The target is a fibronectin type-III domain-containing protein from Acidobacteriota.

Target sequence: MTQLVAHVESIAGDDEGLIMSAGLDVRAAAAPASTTPSAPPALTATAGDHDGEIDLSWDTVRGARSYVVERSPDPPTESSWTHAAVSTRSQTTIEELTSGTRYWFRVAAITATGQSGWSNPAMKIAP

Starting binder sequence: MDEIEKMIKAFEKEAPGPEAKAYIKSFKKLFEEFKKEGESEENEEILMITFYTMYKLYLEKVKKQ

This is the structural model for those sequences.
Amino acid sequence: MTQLVAHVESIAGDDEGLIMSAGLDVRAAAAPASTTPSAPPALTATAGDHDGEIDLSWDTVRGARSYVVERSPDPPTESSWTHAAVSTRSQTTIEELTSGTRYWFRVAAITATGQSGWSNPAMKIAP
Amino acid sequence: MDEIEKMIKAFEKEAPGPEAKAYIKSFKKLFEEFKKEGESEENEEILMITFYTMYKLYLEKVKKQ
Repeated sequence: MTQLVAHVESIAGDDEGLIMSAGLDVRAAAAPASTTPSAPPALTATAGDHDGEIDLSWDTVRGARSYVVERSPDPPTESSWTHAAVSTRSQTTIEELTSGTRYWFRVAAITATGQSGWSNPAMKIAP
Repeated sequence: MDEIEKMIKAFEKEAPGPEAKAYIKSFKKLFEEFKKEGESEENEEILMITFYTMYKLYLEKVKKQ
């Protein structure tokens, strides 16, 4: 953790989404030797068993050790996403949502080589 | 597991806002589940990379605030 975190900060320690340039566009080419894991496919949001719960499921990503889930109110924007959950399985239930409200969700895989991109978002009205 | 507990405590002290609390709550839940499974180098690695990723995501969000 410590060495990896320090290395990433030295390369990508710019504002605007960790952009840093040493003659290259860090967003586009920062780690050409590392494989970026695939974004989780097939994210599905369904009504949970209880009011305020939405069940999420997605397909596993090769090499994923865990997944991070974000949530957004409708409509989703670049800045509307906040933390919802972490899971070691390809599913989770999001609780304490406001019944009747439309929510958007996205998921990213966490691997030893880094975080994947975000899945296609899924929408559901909380029961 | 001692290093992970120190990281959690440091994050709690450093970041009192509601965004940080959401990450901490989520990570603590995972940490407690893994403690019930017993010591495992694999689980400690999972906890470490998950914490690092969530902390990086947190920093990106507060920077954009």

All structures and binding effects described here are computed; none is measured.

Trial 1 applies Leu30Trp + Phe34Tyr + Ile46Thr + Lys63Leu to the starting binder, the initial reference. Predicted outcome: about the same affinity. Trp30 keeps leucine's contact with target Val86 and reaches Ser87, Tyr34 stays against target Thr88, and Thr46 adds a hydrogen bond to target Arg65. The binder shifts, however, and its Ser26 loses a hydrogen bond to the target's Val86 backbone. Gains and losses may cancel, and the reference stands.

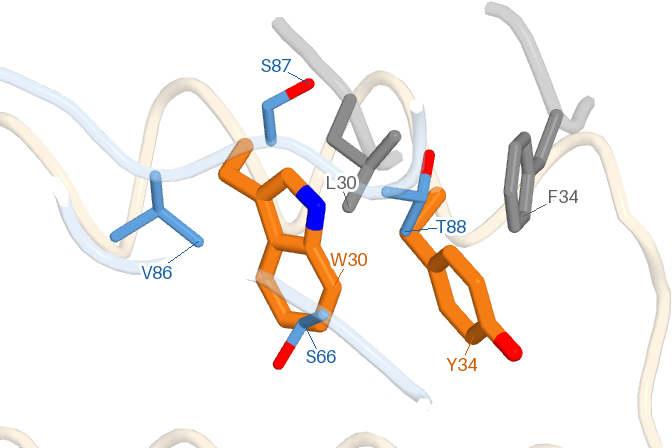
Leu30Trp and Phe34Tyr near target Val86, Ser87 and Thr88, with old side chains gray, new ones orange and target residues blue. Here and below, any dashes link polar atoms that lie close in one sampled model; the discussion ignores those that don't recur across predictions.

Trial 2 assesses Ala22Gly + Glu45Tyr + Ile49Lys + Lys61Met, and modelled binding is weaker than that of the reference. Tyr45 and Met61 are uncharged, so the salt bridges to target Arg65 and Glu70, respectively, disappear. Lys49 leaves target Arg65 and Ile110 for Ala112, while Gly22 only grazes target His83. The lost charge pairing and nonpolar packing plausibly outweigh the new contacts.

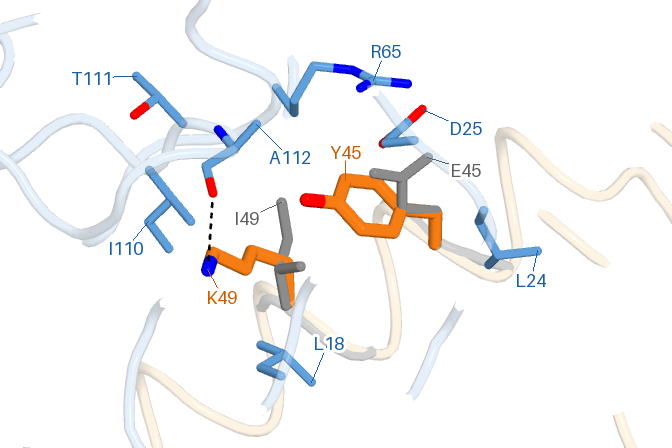
Ile49Lys and Glu45Tyr near target Leu24, Arg65, Ile110 and Ala112, with the old binder overlaid on the new pose.

Trial 3, Glu19Asp + Tyr23Ser + Lys63Arg, is expected to give a far looser binder. Ser23 still touches target His83, but without tyrosine's broad ring, and binder Ser26 loses both its hydrogen bond and its packing with that histidine. Asp19 gives up a faint contact with target Thr82 and His83, and position 63 stays clear of the target. A weakened hold on the histidine is a likely cause.

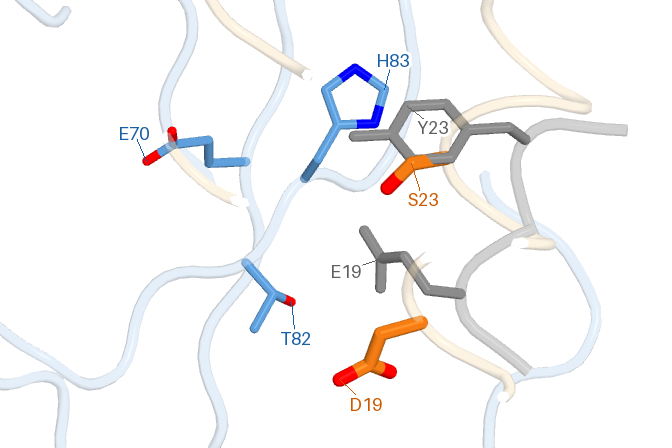
Tyr23Ser and Glu19Asp near target Glu70, Thr82 and His83.

In trial 4, Leu30Tyr + Phe51Met + Lys63Phe is predicted to impair binding. Tyr30 spans target Val86 and Thr88, but Met51 drops phenylalanine's contact with target Met1, and Phe63 finds no partner. As the binder moves, its Phe34 leaves target Thr88 and its Ile49 leaves target Arg65. The larger ring at 30 appears to redistribute contacts more than add to them.

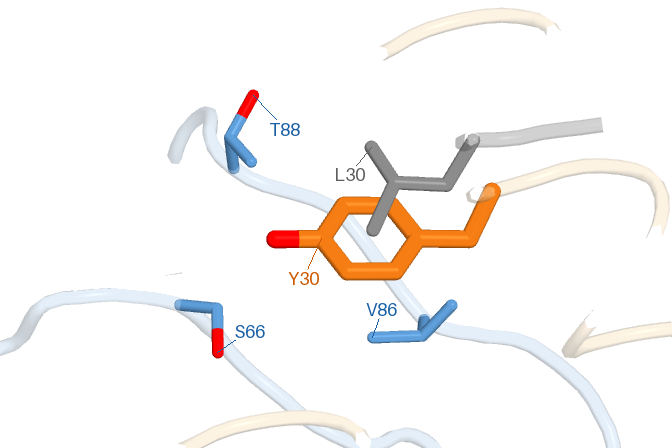
Leu30Tyr near target Ser66, Val86 and Thr88.

Trial 5 tests Glu45Gln + Phe51Met + Tyr52Phe + Thr53Ser, which in silico should lower affinity. Neutral Gln45 loses the salt bridge to target Arg65, and positions 51 and 52 both release target Met1. Ser53 trades packing against target Ile110 and Gln115 for a hydrogen bond to Gln115. Binder Leu57 also leaves target Val68, so thinner nonpolar packing along helix 3 may be the cost.

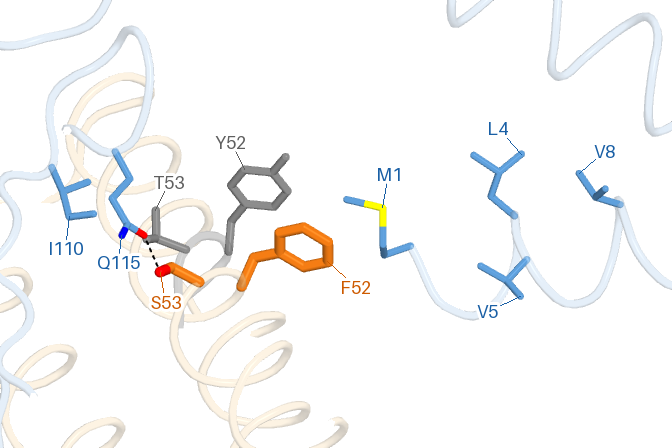
Tyr52Phe and Thr53Ser with target Met1, Ile110 and Gln115.

Trial 6 is Ile46Val + Phe51Val + Lys56Ile + Lys61Met. Predicted outcome: loss of affinity. Val46 still rests on target Arg65, Val51 loses target Met1, and position 56 remains out of contact. Met61 forfeits the salt bridge to target Glu70, the hydrogen bond to the Trp81 backbone and the packing on Trp81 and Thr82. Both variants with Met61 fare worse, which hints that lysine's charged tip matters.

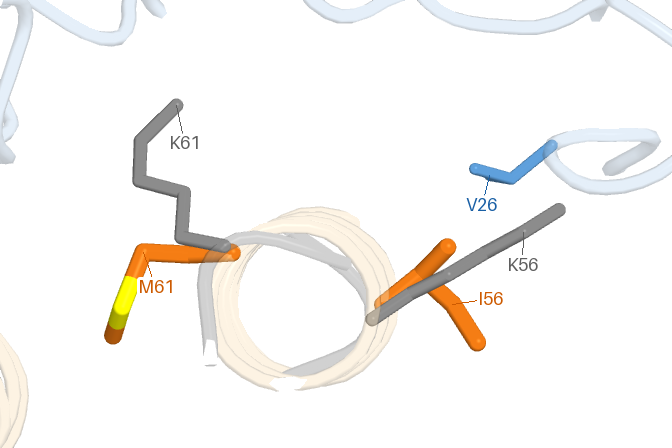
Lys61Met and Lys56Ile with target Val26, the old binder overlaid on the new pose.

Trial 7 examines Tyr23Leu + Ser26Tyr + Thr50Leu + Lys61Arg, whose computed binding is far weaker than that of the reference. No reliable bound arrangement emerges, so the new contacts are unknown. In the reference, binder Ser26 hydrogen-bonds to target His83 and the Val86 backbone, and binder Thr50 to target Ser66. Bulkier replacements may not fit where these small hydroxyl side chains sit.

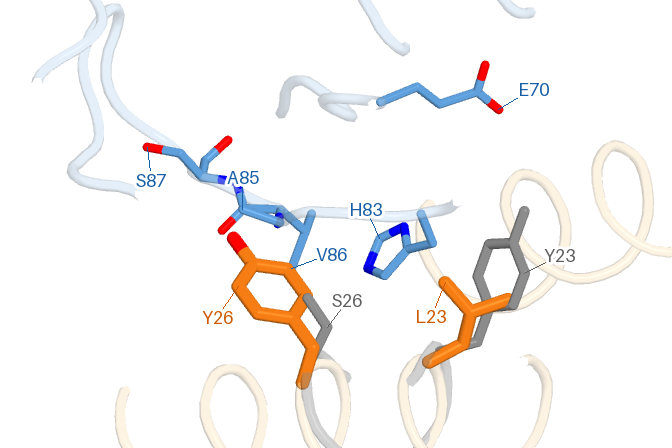
Ser26Tyr and Tyr23Leu near target His83, Ala85 and Val86, with the variant overlaid on the reference pose.

Trial 8, Lys6Ala + Phe31Tyr + Tyr52Gly, is expected to bind on par with the reference and is not kept. Positions 6 and 31 have no lasting target contact before or after. Gly52 removes the ring that lay against target Met1, suggesting that this contact is worth little.

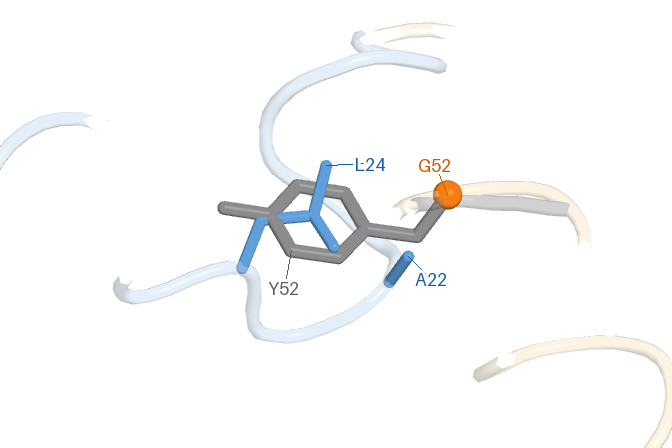
Tyr52Gly with target Ala22 and Leu24, the old binder overlaid on the new pose.

In trial 9, Phe34Leu + Glu45Asp + Lys63Ala is predicted to improve binding. Leu34 only brushes target Thr88, where phenylalanine packed, and the shorter Asp45 loses the salt bridge to target Arg65. Position 63 remains away from the target. The binder shifts, but these contacts do not explain the gain. All three mutations carry forward into the new reference.

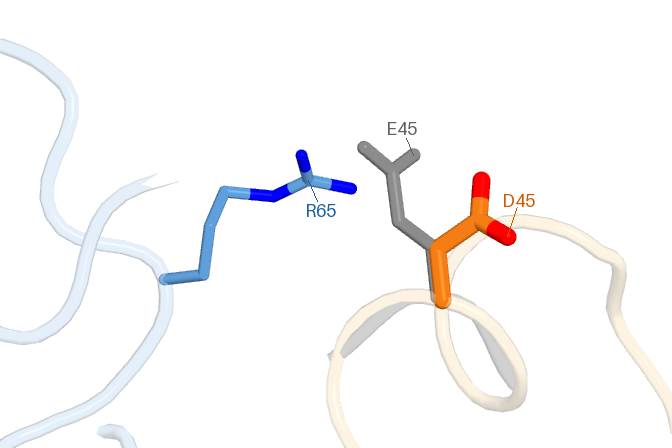
Glu45Asp beside target Arg65, with the old binder overlaid on the new pose.

Trial 10 introduces Glu19Ala + Leu30Tyr + Met48Tyr + Ile49Trp, which in silico should lower affinity sharply. Ile49 lay against target Arg65, Ile110 and Thr111, whereas Trp49 meets only Ala112, perhaps because its rigid ring cannot fit the same space. Tyr30 again adds target Thr88, Tyr48 skims target Leu4, and Ala19 is out of contact. New salt bridges, from binder Lys25 to target Glu96 and binder Asp45 to target Arg65, do not compensate.

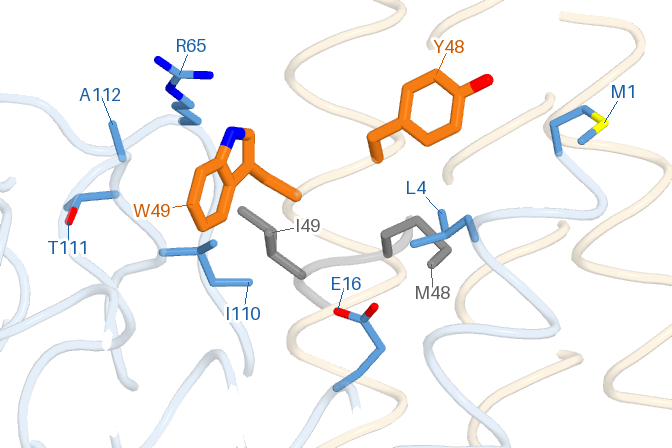
Ile49Trp and Met48Tyr near target Leu4, Arg65, Ile110, Thr111 and Ala112.

Trial 11 is Leu30Val + Leu34Ala + Met48Gly + Lys61Ala. Predicted outcome: a large loss of affinity. Val30 retains target Val86, while Ala34 no longer reaches target Thr88. Ala61 loses the links to target Glu70 and the Trp81 backbone, again pointing to the lysine. Gly48 has no target contact, but glycine could also destabilize helix 3.

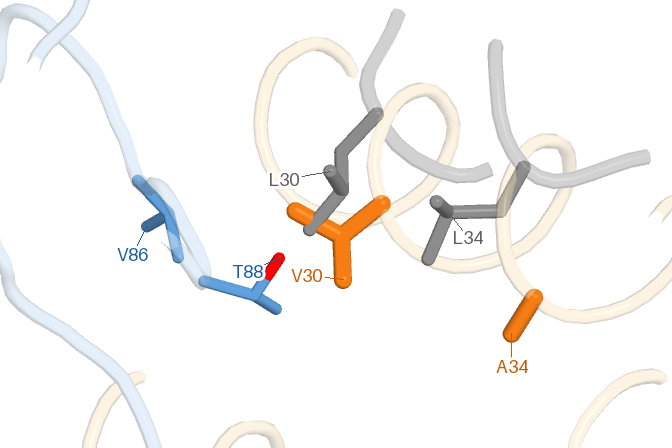
Leu30Val and Leu34Ala near target Val86 and Thr88.

Trial 12 assesses Glu3Lys + Glu19Asp + Asp45Glu, and modelled binding roughly matches that of the reference, which is retained. Glu45 restores the salt bridge to target Arg65 with no evident benefit, and Lys3 and Asp19 make no lasting target contact. The tolerance of Asp19 here makes Tyr23Ser the likelier source of the loss in trial 3.

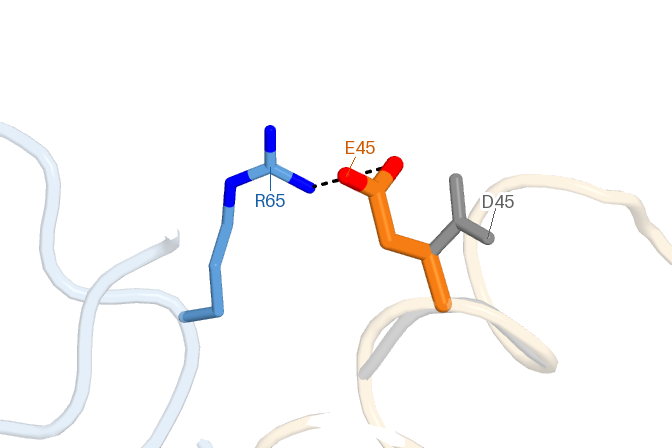
Asp45Glu beside target Arg65.

Trial 13, Glu19Arg + Ser26Arg + Ile46Val + Leu57Glu, is expected to yield a far looser binder. The model cannot place it with confidence, so any explanation is tentative. Arg26 puts a long side chain where serine fitted against target His83, and Glu57 puts a charge where leucine packed on target Val68 and Trp118. Either could be disruptive.

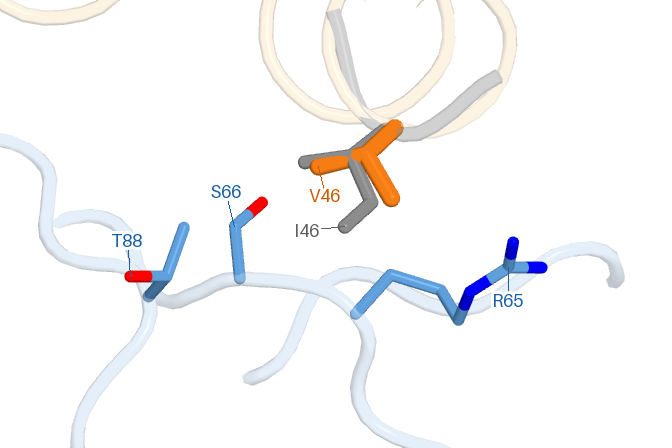
Ile46Val near target Arg65, Ser66 and Thr88, with the variant overlaid on the reference pose.

In trial 14, Ala22Tyr + Leu30Asn + Met54Leu + Lys64Asp is predicted to weaken binding. Tyr22 lies more fully against target His83, and Asn30 offers a polar group to target Val86. Leu54 moves from target Val86 to Val68, and Asp64 loses a slight contact with target Glu78. Binder Leu57 then lacks target Trp118, and binder Lys61 lacks its salt bridge to target Glu70, suggesting that helix 3 is less well seated.

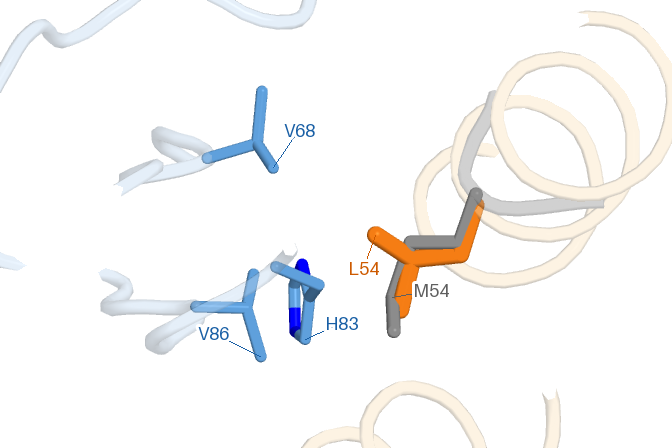
Met54Leu among target Val68, His83 and Val86.

Trial 15 tests Tyr23Phe + Ile49Met + Tyr55Arg + Lys64Arg, which in silico should raise affinity. Flexible Met49 keeps target Arg65 and exchanges Ile110 and Thr111 for Ala112. Phe23 touches target His83 only lightly, but binder Glu19 now packs against target Thr82 and His83 and hydrogen-bonds to the His83 backbone. Arg64 sits loosely by target Glu78 and Ser79, and Arg55 makes no steady contact. Binder Lys61 loses its hydrogen bond to target Trp81 but escapes the like charge of target Arg106. No single mutation can be credited, and all four enter the reference.

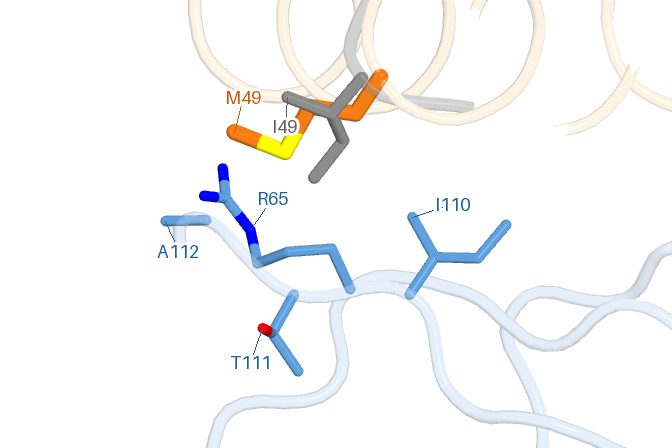
Ile49Met near target Arg65, Ile110, Thr111 and Ala112.

Trial 16 is Glu39Asp + Asp45Glu + Met49Val + Arg64Asn. Predicted outcome: loss of affinity. Glu45 again forms a salt bridge with target Arg65, while Asp39 and Asn64 are out of contact. The shorter Val49 keeps target Arg65 but swaps Ala112 for Ile110. Binder Thr50 loses target Val86 and Ile110, and binder Met54 loses target His83, so looser central packing may be responsible.

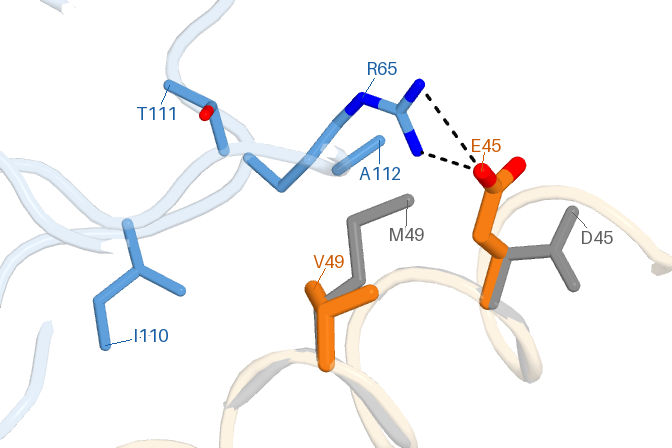
Met49Val and Asp45Glu near target Arg65, Ile110 and Ala112, with the old binder overlaid on the new pose.

Trial 17 examines Asp45His + Ile46Trp + Met54Val + Leu57Tyr, and its computed binding is far weaker than that of the reference. His45 has no partner, while Trp46 covers target Arg65 and Thr111. Val54 abandons target His83 and Val86 for Val68 and Ile110, and Tyr57 leaves target Val68, keeps Trp118 and hydrogen-bonds to Glu70. Binder Glu19 and Ser26 both lose packing on target His83, and Glu19 now lies near the like-charged target Glu70. Reshaping helix 3 seems to unsettle helix 2 as well.

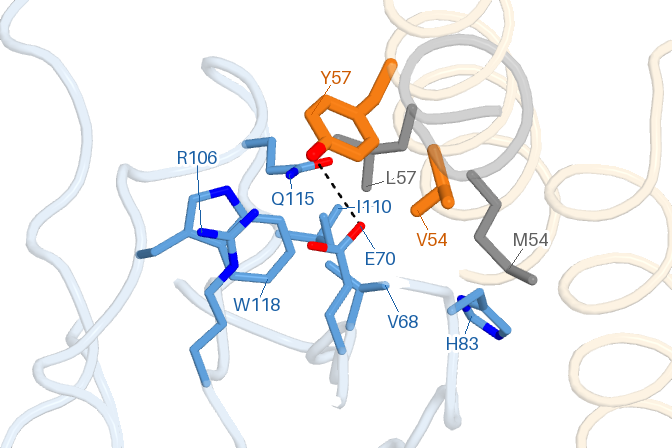
Leu57Tyr and Met54Val among target Val68, Glu70, His83, Ile110 and Trp118.

The best design is the reference from trial 15, predicted to bind far better than the start, with a confidently modelled interface. It carries Tyr23Phe + Phe34Leu + Glu45Asp + Ile49Met + Tyr55Arg + Lys63Ala + Lys64Arg.

Final binder sequence: MDEIEKMIKAFEKEAPGPEAKAFIKSFKKLFEELKKEGESEENEDILMMTFYTMRKLYLEKVARQ

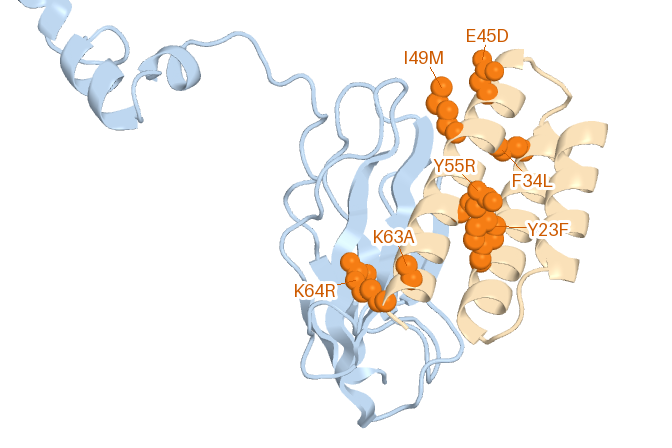
The final complex, with the target pale blue, the binder pale orange and side chains that differ from the start as orange spheres.

The predictions favor a binder that lays helices 2 and 3 across the target's strands, although the mutations come in groups and each preference is an inference. On helix 2, they favor small, hydrogen-bonding Ser26 at target His83 and the Val86 backbone, supported by Glu19, Ala22 and an aromatic ring at 23. A sizeable hydrophobic residue at 30 covers target Val86, and binder Lys25 pairs with target Glu96.

On helix 3, they favor Ile46 and flexible Met49 against target Arg65, Thr50 hydrogen-bonded to target Ser66, and Thr53 against target Ile110 and Gln115. Nonpolar Met54 suits target His83 and Val86, Leu57 suits target Val68 and Trp118, and positively charged Lys61 complements target Glu70.

A salt bridge from binder position 45 to target Arg65 appears dispensable, as does contact between position 52 and target Met1. The predictions argue against bulk at 26 or 50, lysine or tryptophan at 49, shorter side chains at 54, glutamate or tyrosine at 57, and removing the charge at 61.